A Helical Minibinder Against GrpE

The starting design is an 82-residue minibinder that lies along a largely helical surface of the protein GrpE from Enterobacteriaceae.

Target sequence: MSSKEQKTPDGQAPEEIIKEQHDEVEAVEPEVAAEQVDPRDEQIANLEAQLAEAQTRERDALLRAKAEMENLRRRTELDVEKAHKFALEKFVNELLPVIDSLDRALEVADRANPDLSAMVEGIELTLKSMLDVVRKFGVDVIAETNVPLDPNVHQAIAMVESDDVTPGNVLGVMQKGYTLNGRTIRAAMVTVAKAKA

Starting binder sequence: GKEELEEMKRNVLVMDLSIDIYSKIIELLKELLEVYKDEEFKEIYDFLKKLLDFIKEAKKNFIEDAKKNLPKDFEEYEKLKQ

A model of the two together, with the target as the first chain:
């Protein structure tokens, strides 16, 4: 392989240090010519790059805005759920004395009086409708007799001798109790059976 | 007479009790519905408002009939209301 050897014409080497003689004075290799691109082509390339950057910034801003809106939506949904639970619990707690008044009215009502029967039926239907609705929201009534005393849901106020109810079981319910989603809001006030002496 | 006075007392008592109970329930529902928009509670609220208006009108009519048809018994009933 001699210097006169038929080098492959394009065995182009890396950038050669040797410049042509005419090129030596700060003269620029054909690189000066290579830098002579059409100004319109360079301007188009710059504008296209600016457009691409603007499109990326716009897309990123839209994605960030969407994420922020989703986070706000989730937090708002949780806050609404919390407010609904609190409002429902407050409503149930304040409704209990009203239900007690309805129960008491039914206990003292003279059902044999024909003038009162329609009003008594109205009170009964109102009580049933209210209990039906609140039960859908997880409210349960504690009013069963002849069951073992359970301190979680009962408050014994007296022990009463009885032949009919197993000693230690609830004999009577003086005031109904209520749970909400399994948690006791108000314990039932009950009497408990005891054995005759 | 005595029987008519007692009947008047019982009828008015039941109507007044119903008015008080329904008014309390309506107020509780109004407070709940400000926070918890629920269709079933709204329907109960609307129904109870109509029922309360009906009972108030029924009491008014009962009192008017008592004044017209049993004036002496009604006068004694009014004295006992205190």
């Amino acid at each position: 392989m001699s210097s006169k050897e038929q080098k492959t014409p394009d065995g182009q080497a890396p950038e050669e240090i040797i410049k042509e003689q005419h090129d030596e004075v700060e003269a620029v290799e054909p690189e000066v010519a290579a830098e002579q691109v059409d100004p319109r082509d360079e301007q188009i390339a710059n504008l296209e790059a600016q457009l691409a950057e603007a499109q990326t910034r716009e897309r990123d801003a839209l994605l960030r805005a969407k994420a922020e809106m989703e986070n706000l939506r989730r937090r708002t949904e949780l806050d609404v759920e919390k407010a609904h639970k609190f409002a429902l619990e407050k409503f149930v707690n304040e409704l209990l004395p009203v239900i007690d008044s309805l129960d008491r009215a039914l206990e003292v009502a003279d059902r044999a009086n024909p003038d009162l029967s329609a009003m008594v039926e109205g009170i009964e239907l109102t009580l049933k409708s209210m209990l039906d609705v609140v039960r859908k929201f997880g409210v349960d009534v504690i009013a069963e007799t002849n069951v073992p005393l359970d301190p979680n849901v009962h408050q014994a106020i007296a022990m009463v001798e009885s032949d009919d109810v197993t000693p230690g079981n609830v004999l009577g319910v003086m005031q109904k109790g209520y749970t909400l989603n399994g948690r006791t809001i108000r314990a039932a006030m009950v009497t408990v059976a005891k054995a005759k002496a | 007479g005595k029987e008519e006075l007692e009947e008047m007392k019982r009828n008015v008592l039941v109507m007044d009790l119903s008015i008080d109970i329904y008014s309390k329930i309506i107020e509780l529902l109004k407070e709940l519905l400000e926070v918890y928009k629920d269709e079933e509670f709204k329907e109960i609220y609307d129904f109870l408002k109509k029922l309360l208006d009906f009972i108030k009108e029924a009491k008014k009519n009962f009192i008017e009939d008592a004044k017209k048809n049993l004036p002496k018994d009604f006068e004694e009933y009014e004295k006992l209301k205190q």

The binder's first helix supplies most of the contacts, running from target L116 and M119, past L102 and V98, to F91 and H84. A loop and the second helix reach target V133, K136 and F137. The structures and binding effects described here may be plausible, but all are computed rather than measured.

The first design makes the swap L32->Y late in the first helix, where leucine rests against target A87, L88 and F91. Compared with the start, it produces far looser predicted binding. No reliable bound structure emerges, so one can only infer that tyrosine is too bulky or polar here. L32 stays.

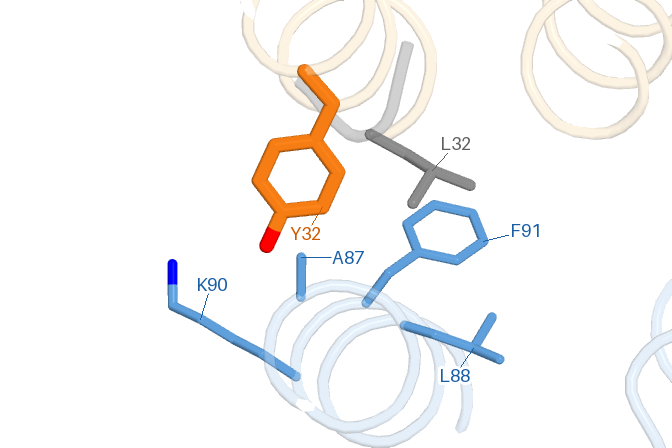
L32->Y beside target A87, L88, K90 and F91, with the old side chain gray, the new one orange and target residues blue. Here and below, any dashes link polar atoms that lie close in one sampled model; the text follows the consensus of the predictions, so the two can differ.

The swap L17->A shortens a first-helix leucine that touches target A105. Carrying it, the binder is predicted to bind like the start. Alanine makes no lasting contact, and binder R10 leaves target L116, suggesting that neither contact matters much. The swap is not kept.

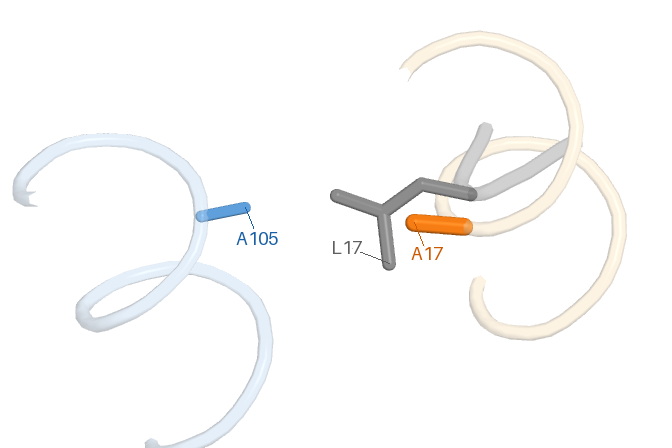
L17->A beside target A105.

Binder L28, on the same helix, meets target F91, E94 and L95. Grafting L28->K onto the start loosens its predicted grip, and the binder cannot be placed with confidence. Lysine could in principle pair with E94, but putting a charge beside two hydrophobic residues probably costs more. L28 stays.

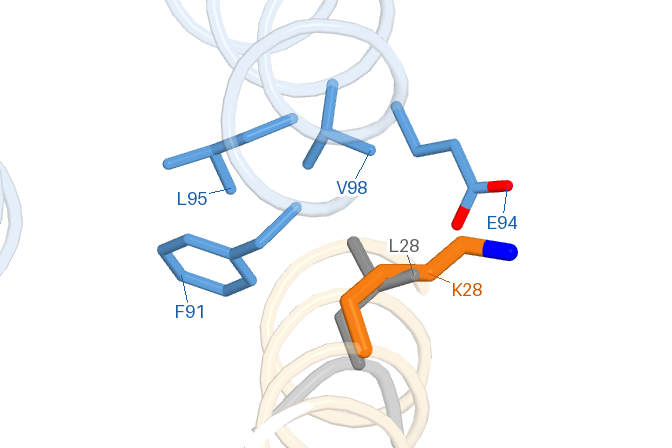
L28->K beside target F91, E94, L95 and V98.

The swap L29->G removes the neighboring side chain, which also touches target F91. Compared with the start, it produces far looser predicted binding. The bound arrangement is uncertain, but glycine plausibly both removes hydrophobic packing and destabilizes the helix. L29 stays.

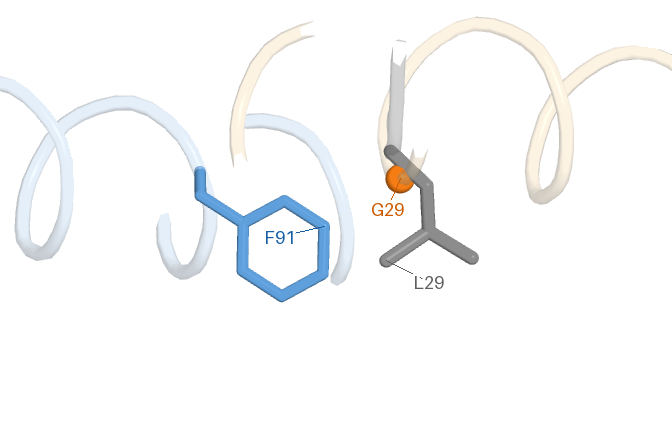
L29->G beside target F91.

The swap V14->F enlarges a first-helix valine lying against target L116 and M119. Carrying it, the binder is predicted to bind far better than the start. The ring reaches target A105, A109, M119, V120 and I123, apparently filling a hydrophobic hollow between two helices that valine cannot span. This becomes the best design so far.

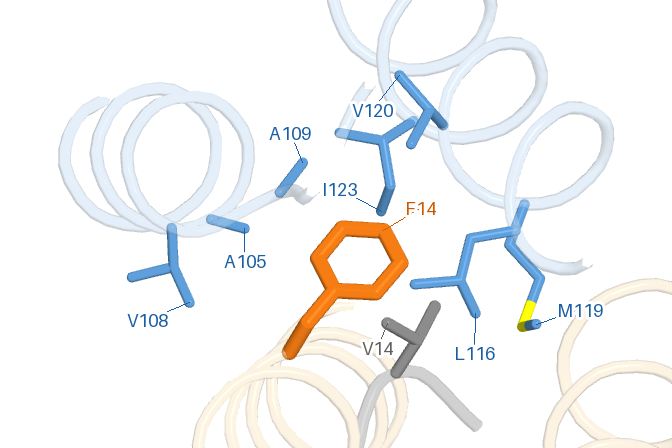
V14->F among target A105, V108, A109, L116, M119, V120 and I123.

The swap L17->R puts a long, charged side chain where leucine touches target A105. Grafting it onto the best design so far leaves the predicted grip essentially unchanged. Arginine finds no steady partner. As with alanine, the position seems peripheral enough to tolerate change, and L17 is retained.

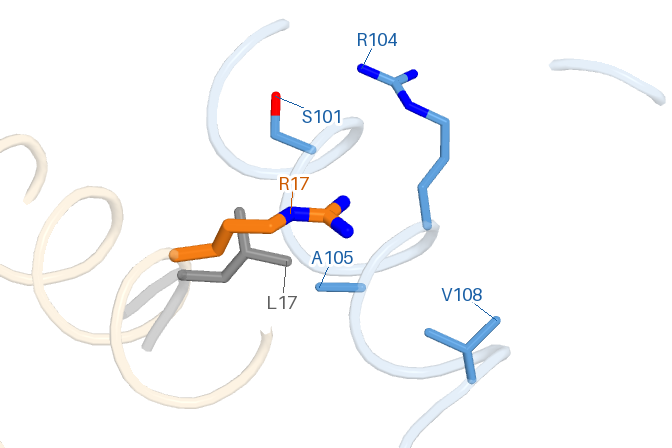
L17->R beside target S101, R104, A105 and V108.

The swap L29->V trims the leucine facing target F91. Compared with the best design so far, it produces looser predicted binding. Valine still touches F91, but it is shorter and less suited to a helix. Together with the glycine result, this suggests that leucine's reach and helical preference matter, and L29 stays.

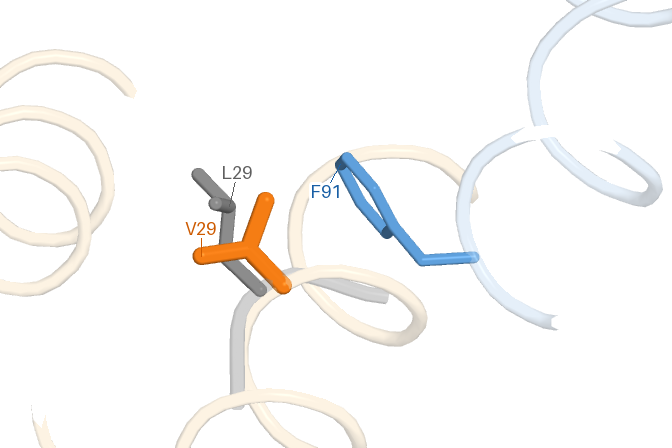
L29->V beside target F91.

Early in the second helix, I44->D replaces an isoleucine touching target V133 with an acid. Carrying it, the binder is predicted to bind better than the best design so far. Aspartate only grazes target K136, which loses its salt bridge to binder E40, while binder F41 gains target V80 and H84. Attraction to the lysine or a resettled loop may help, though the contacts give no clear explanation. D44 is carried forward with F14.

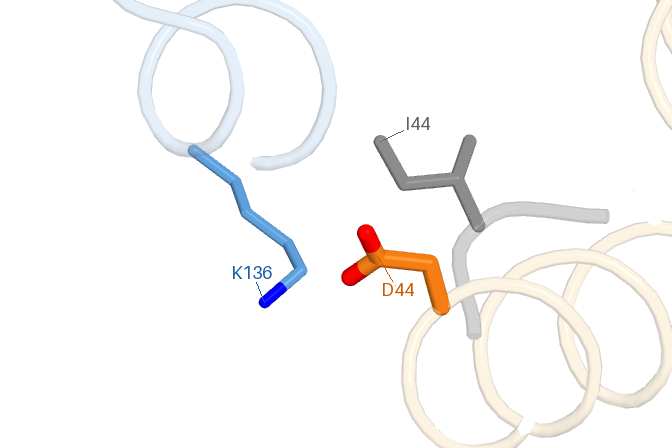
I44->D near target K136, with the old binder laid onto the new pose.

The next design combines F14->V, withdrawing the ring from the hollow around target A105 and M119, with I21->S, replacing a first-helix isoleucine against target S101 and L102. Grafting both onto the best design so far leaves its predicted grip about the same. Valine touches target V108 and A109, and serine keeps L102. Binder E31 gains a salt bridge to target K90, and binder L70 meets target M119. These may offset the missing ring, whose value appears to depend on context. The pair is not kept.

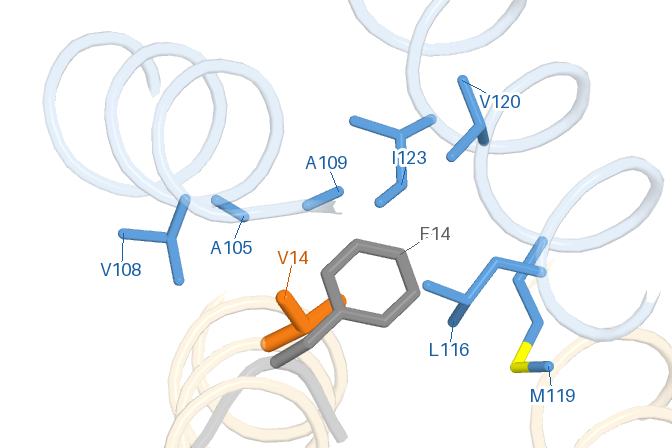
F14->V among target A105, V108, A109, L116, M119, V120 and I123.

Made alone, I21->S again replaces the isoleucine beside target S101 and L102. Compared with the best design so far, it produces equivalent predicted binding. Serine retains only L102, so the extra hydrophobic bulk seems dispensable. The best design so far stands.

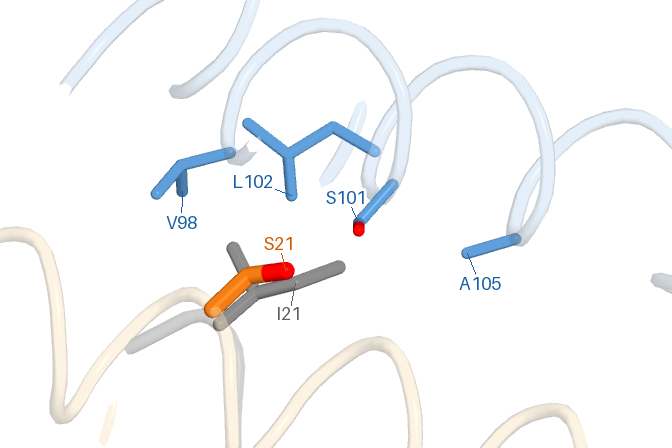
I21->S beside target V98, S101, L102 and A105.

Another design pairs I21->S with F47->T, which shrinks a second-helix phenylalanine touching target V133 and K136. Carrying both, the binder is predicted to bind better than the best design so far. Serine keeps target L102, threonine keeps V133, and binder F54 gains target T126. Since I21->S alone makes little difference, the gain probably comes from F47->T, by itself or in combination. A smaller side chain may let the second helix settle more comfortably. Both swaps are carried forward.

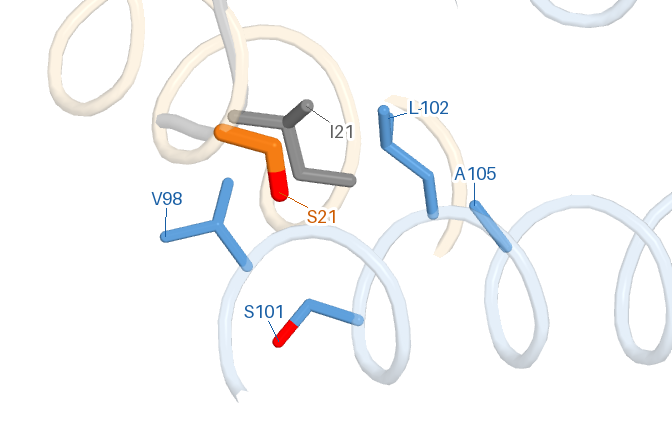
I21->S, one of the paired swaps, beside target V98, S101, L102 and A105.

Late in the second helix, binder A66 just brushes target M119. Grafting A66->W onto the best design so far leaves its modelled grip about the same. Tryptophan covers target L116 and M119, but binder F14 loses L116 and binder F54 loses target T126. Gains and losses may cancel, and A66 stays.

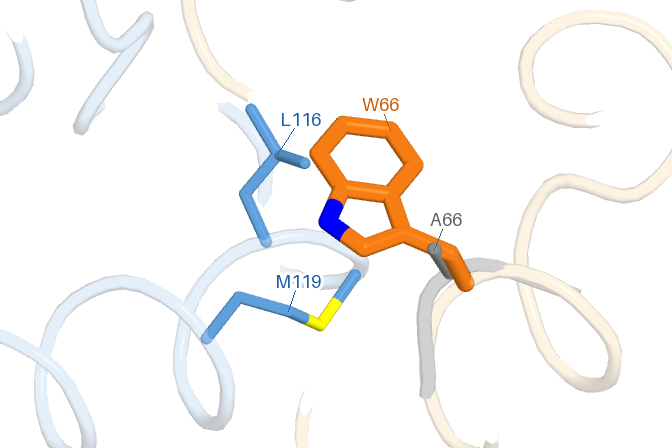
A66->W beside target L116 and M119.

The swap F54->Y adds a hydroxyl to a second-helix ring lying over target L125, T126 and S129. Compared with the best design so far, it produces equivalent predicted binding. Tyrosine retains only S129, which suggests that the ring's exact seating is not critical. F54 stays.

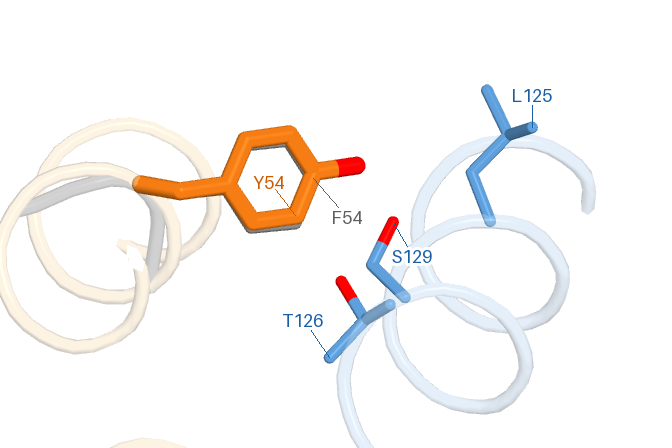
F54->Y beside target L125, T126 and S129.

One turn earlier, L51->S replaces a leucine nestled against target S129, M130 and V133. Carrying it, the binder is predicted to bind worse than the best design so far. Serine holds no steady contact, and binder V35 and F41 lose their packing against target H84. Leucine probably anchors the second helix on this largely hydrophobic patch, and it is retained.

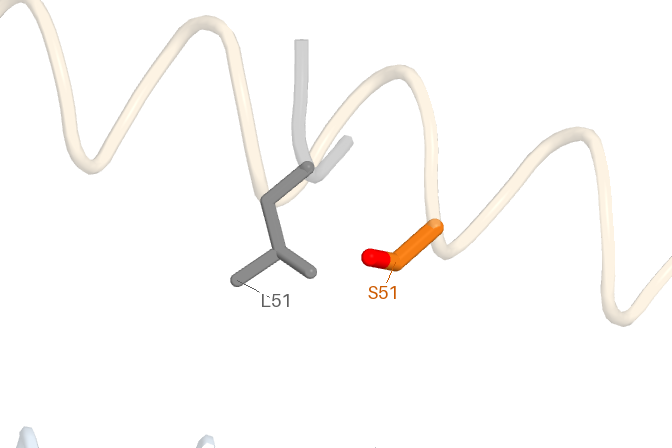
L51->S, with the old binder laid onto the new pose and no target residue near enough to draw.

Early in the first helix, binder R10 leans on target V108. Grafting R10->I onto the best design so far leaves its predicted grip much as it was. Isoleucine also meets V108, although binder L13 loses that contact. Either side chain seems to offer enough nonpolar surface, and R10 stays.

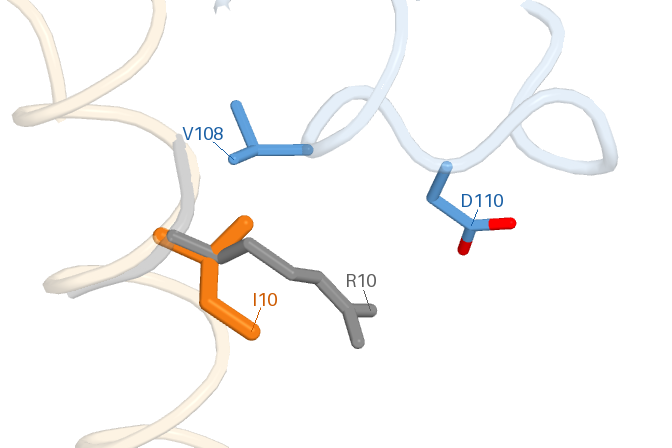
R10->I beside target V108 and D110.

The swap S18->I enlarges a first-helix serine that only skims target L102, A105 and I123. Compared with the best design so far, it produces equivalent predicted binding. Isoleucine settles against I123, but binder R10 and L13 both lose target V108, perhaps trading one patch of contact for another. S18 stays.

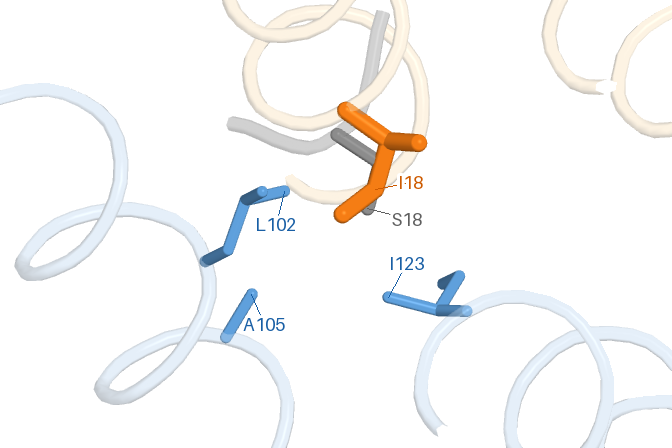
S18->I beside target L102, A105 and I123.

The swap E7->R reverses the charge of a first-helix glutamate close to the similarly acidic target D110. Carrying it, the binder is expected to bind like the best design so far. Arginine has no steady partner, while binder R10 gains hydrogen bonds to the backbone of target V108 and A109. Exposure to water may blunt both the original repulsion and these new bonds. E7 stays.

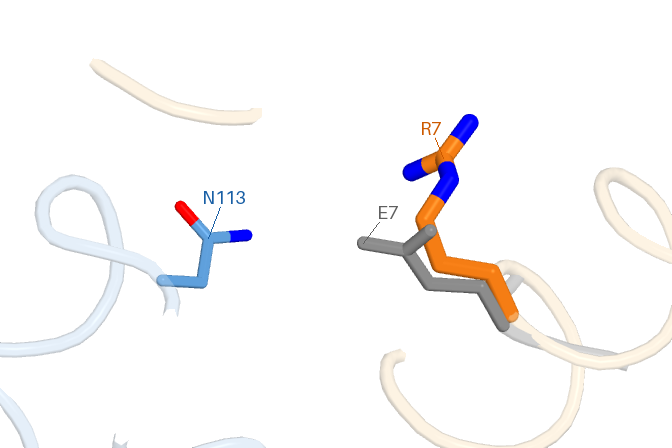
E7->R near target N113.

The best design overall carries V14->F, I21->S, I44->D and F47->T. It is predicted to bind far better than the start, with a confidently modelled interface.

Final binder sequence: GKEELEEMKRNVLFMDLSIDSYSKIIELLKELLEVYKDEEFKEDYDTLKKLLDFIKEAKKNFIEDAKKNLPKDFEEYEKLKQ

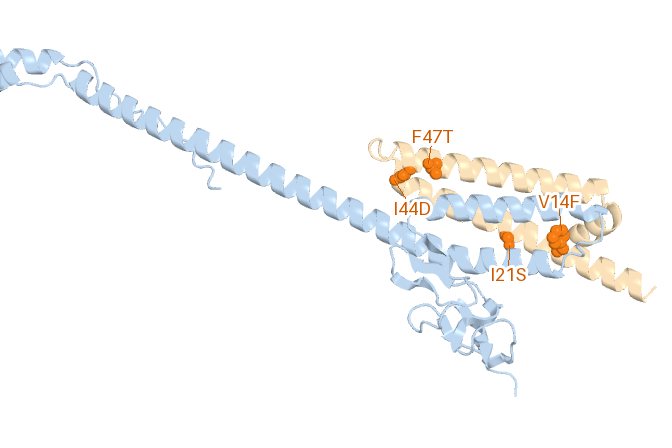
The whole final complex, with the target pale blue, the binder pale orange and side chains that differ from the start as orange spheres.

Against this face of GrpE, the predictions favor hydrophobic anchors on both binder helices: leucines at 28, 29 and 32 around target F91, and another at 51 against target M130 and V133. They also favor phenylalanine at 14, between target A105 and I123, although one combination does as well without it. Near target V133 and F137, they prefer aspartate at binder position 44 and threonine at 47, the latter tested only alongside serine at 21.

Binder positions 7, 10, 17, 18, 21, 54 and 66 accept the single swaps tried with little predicted effect, so added bulk or a reversed charge is no assurance of gain. What the predictions argue against is disturbing the leucine anchors, whether with a positive charge at 28, a shorter residue at 29, a bulky aromatic at 32 or a small polar side chain at 51.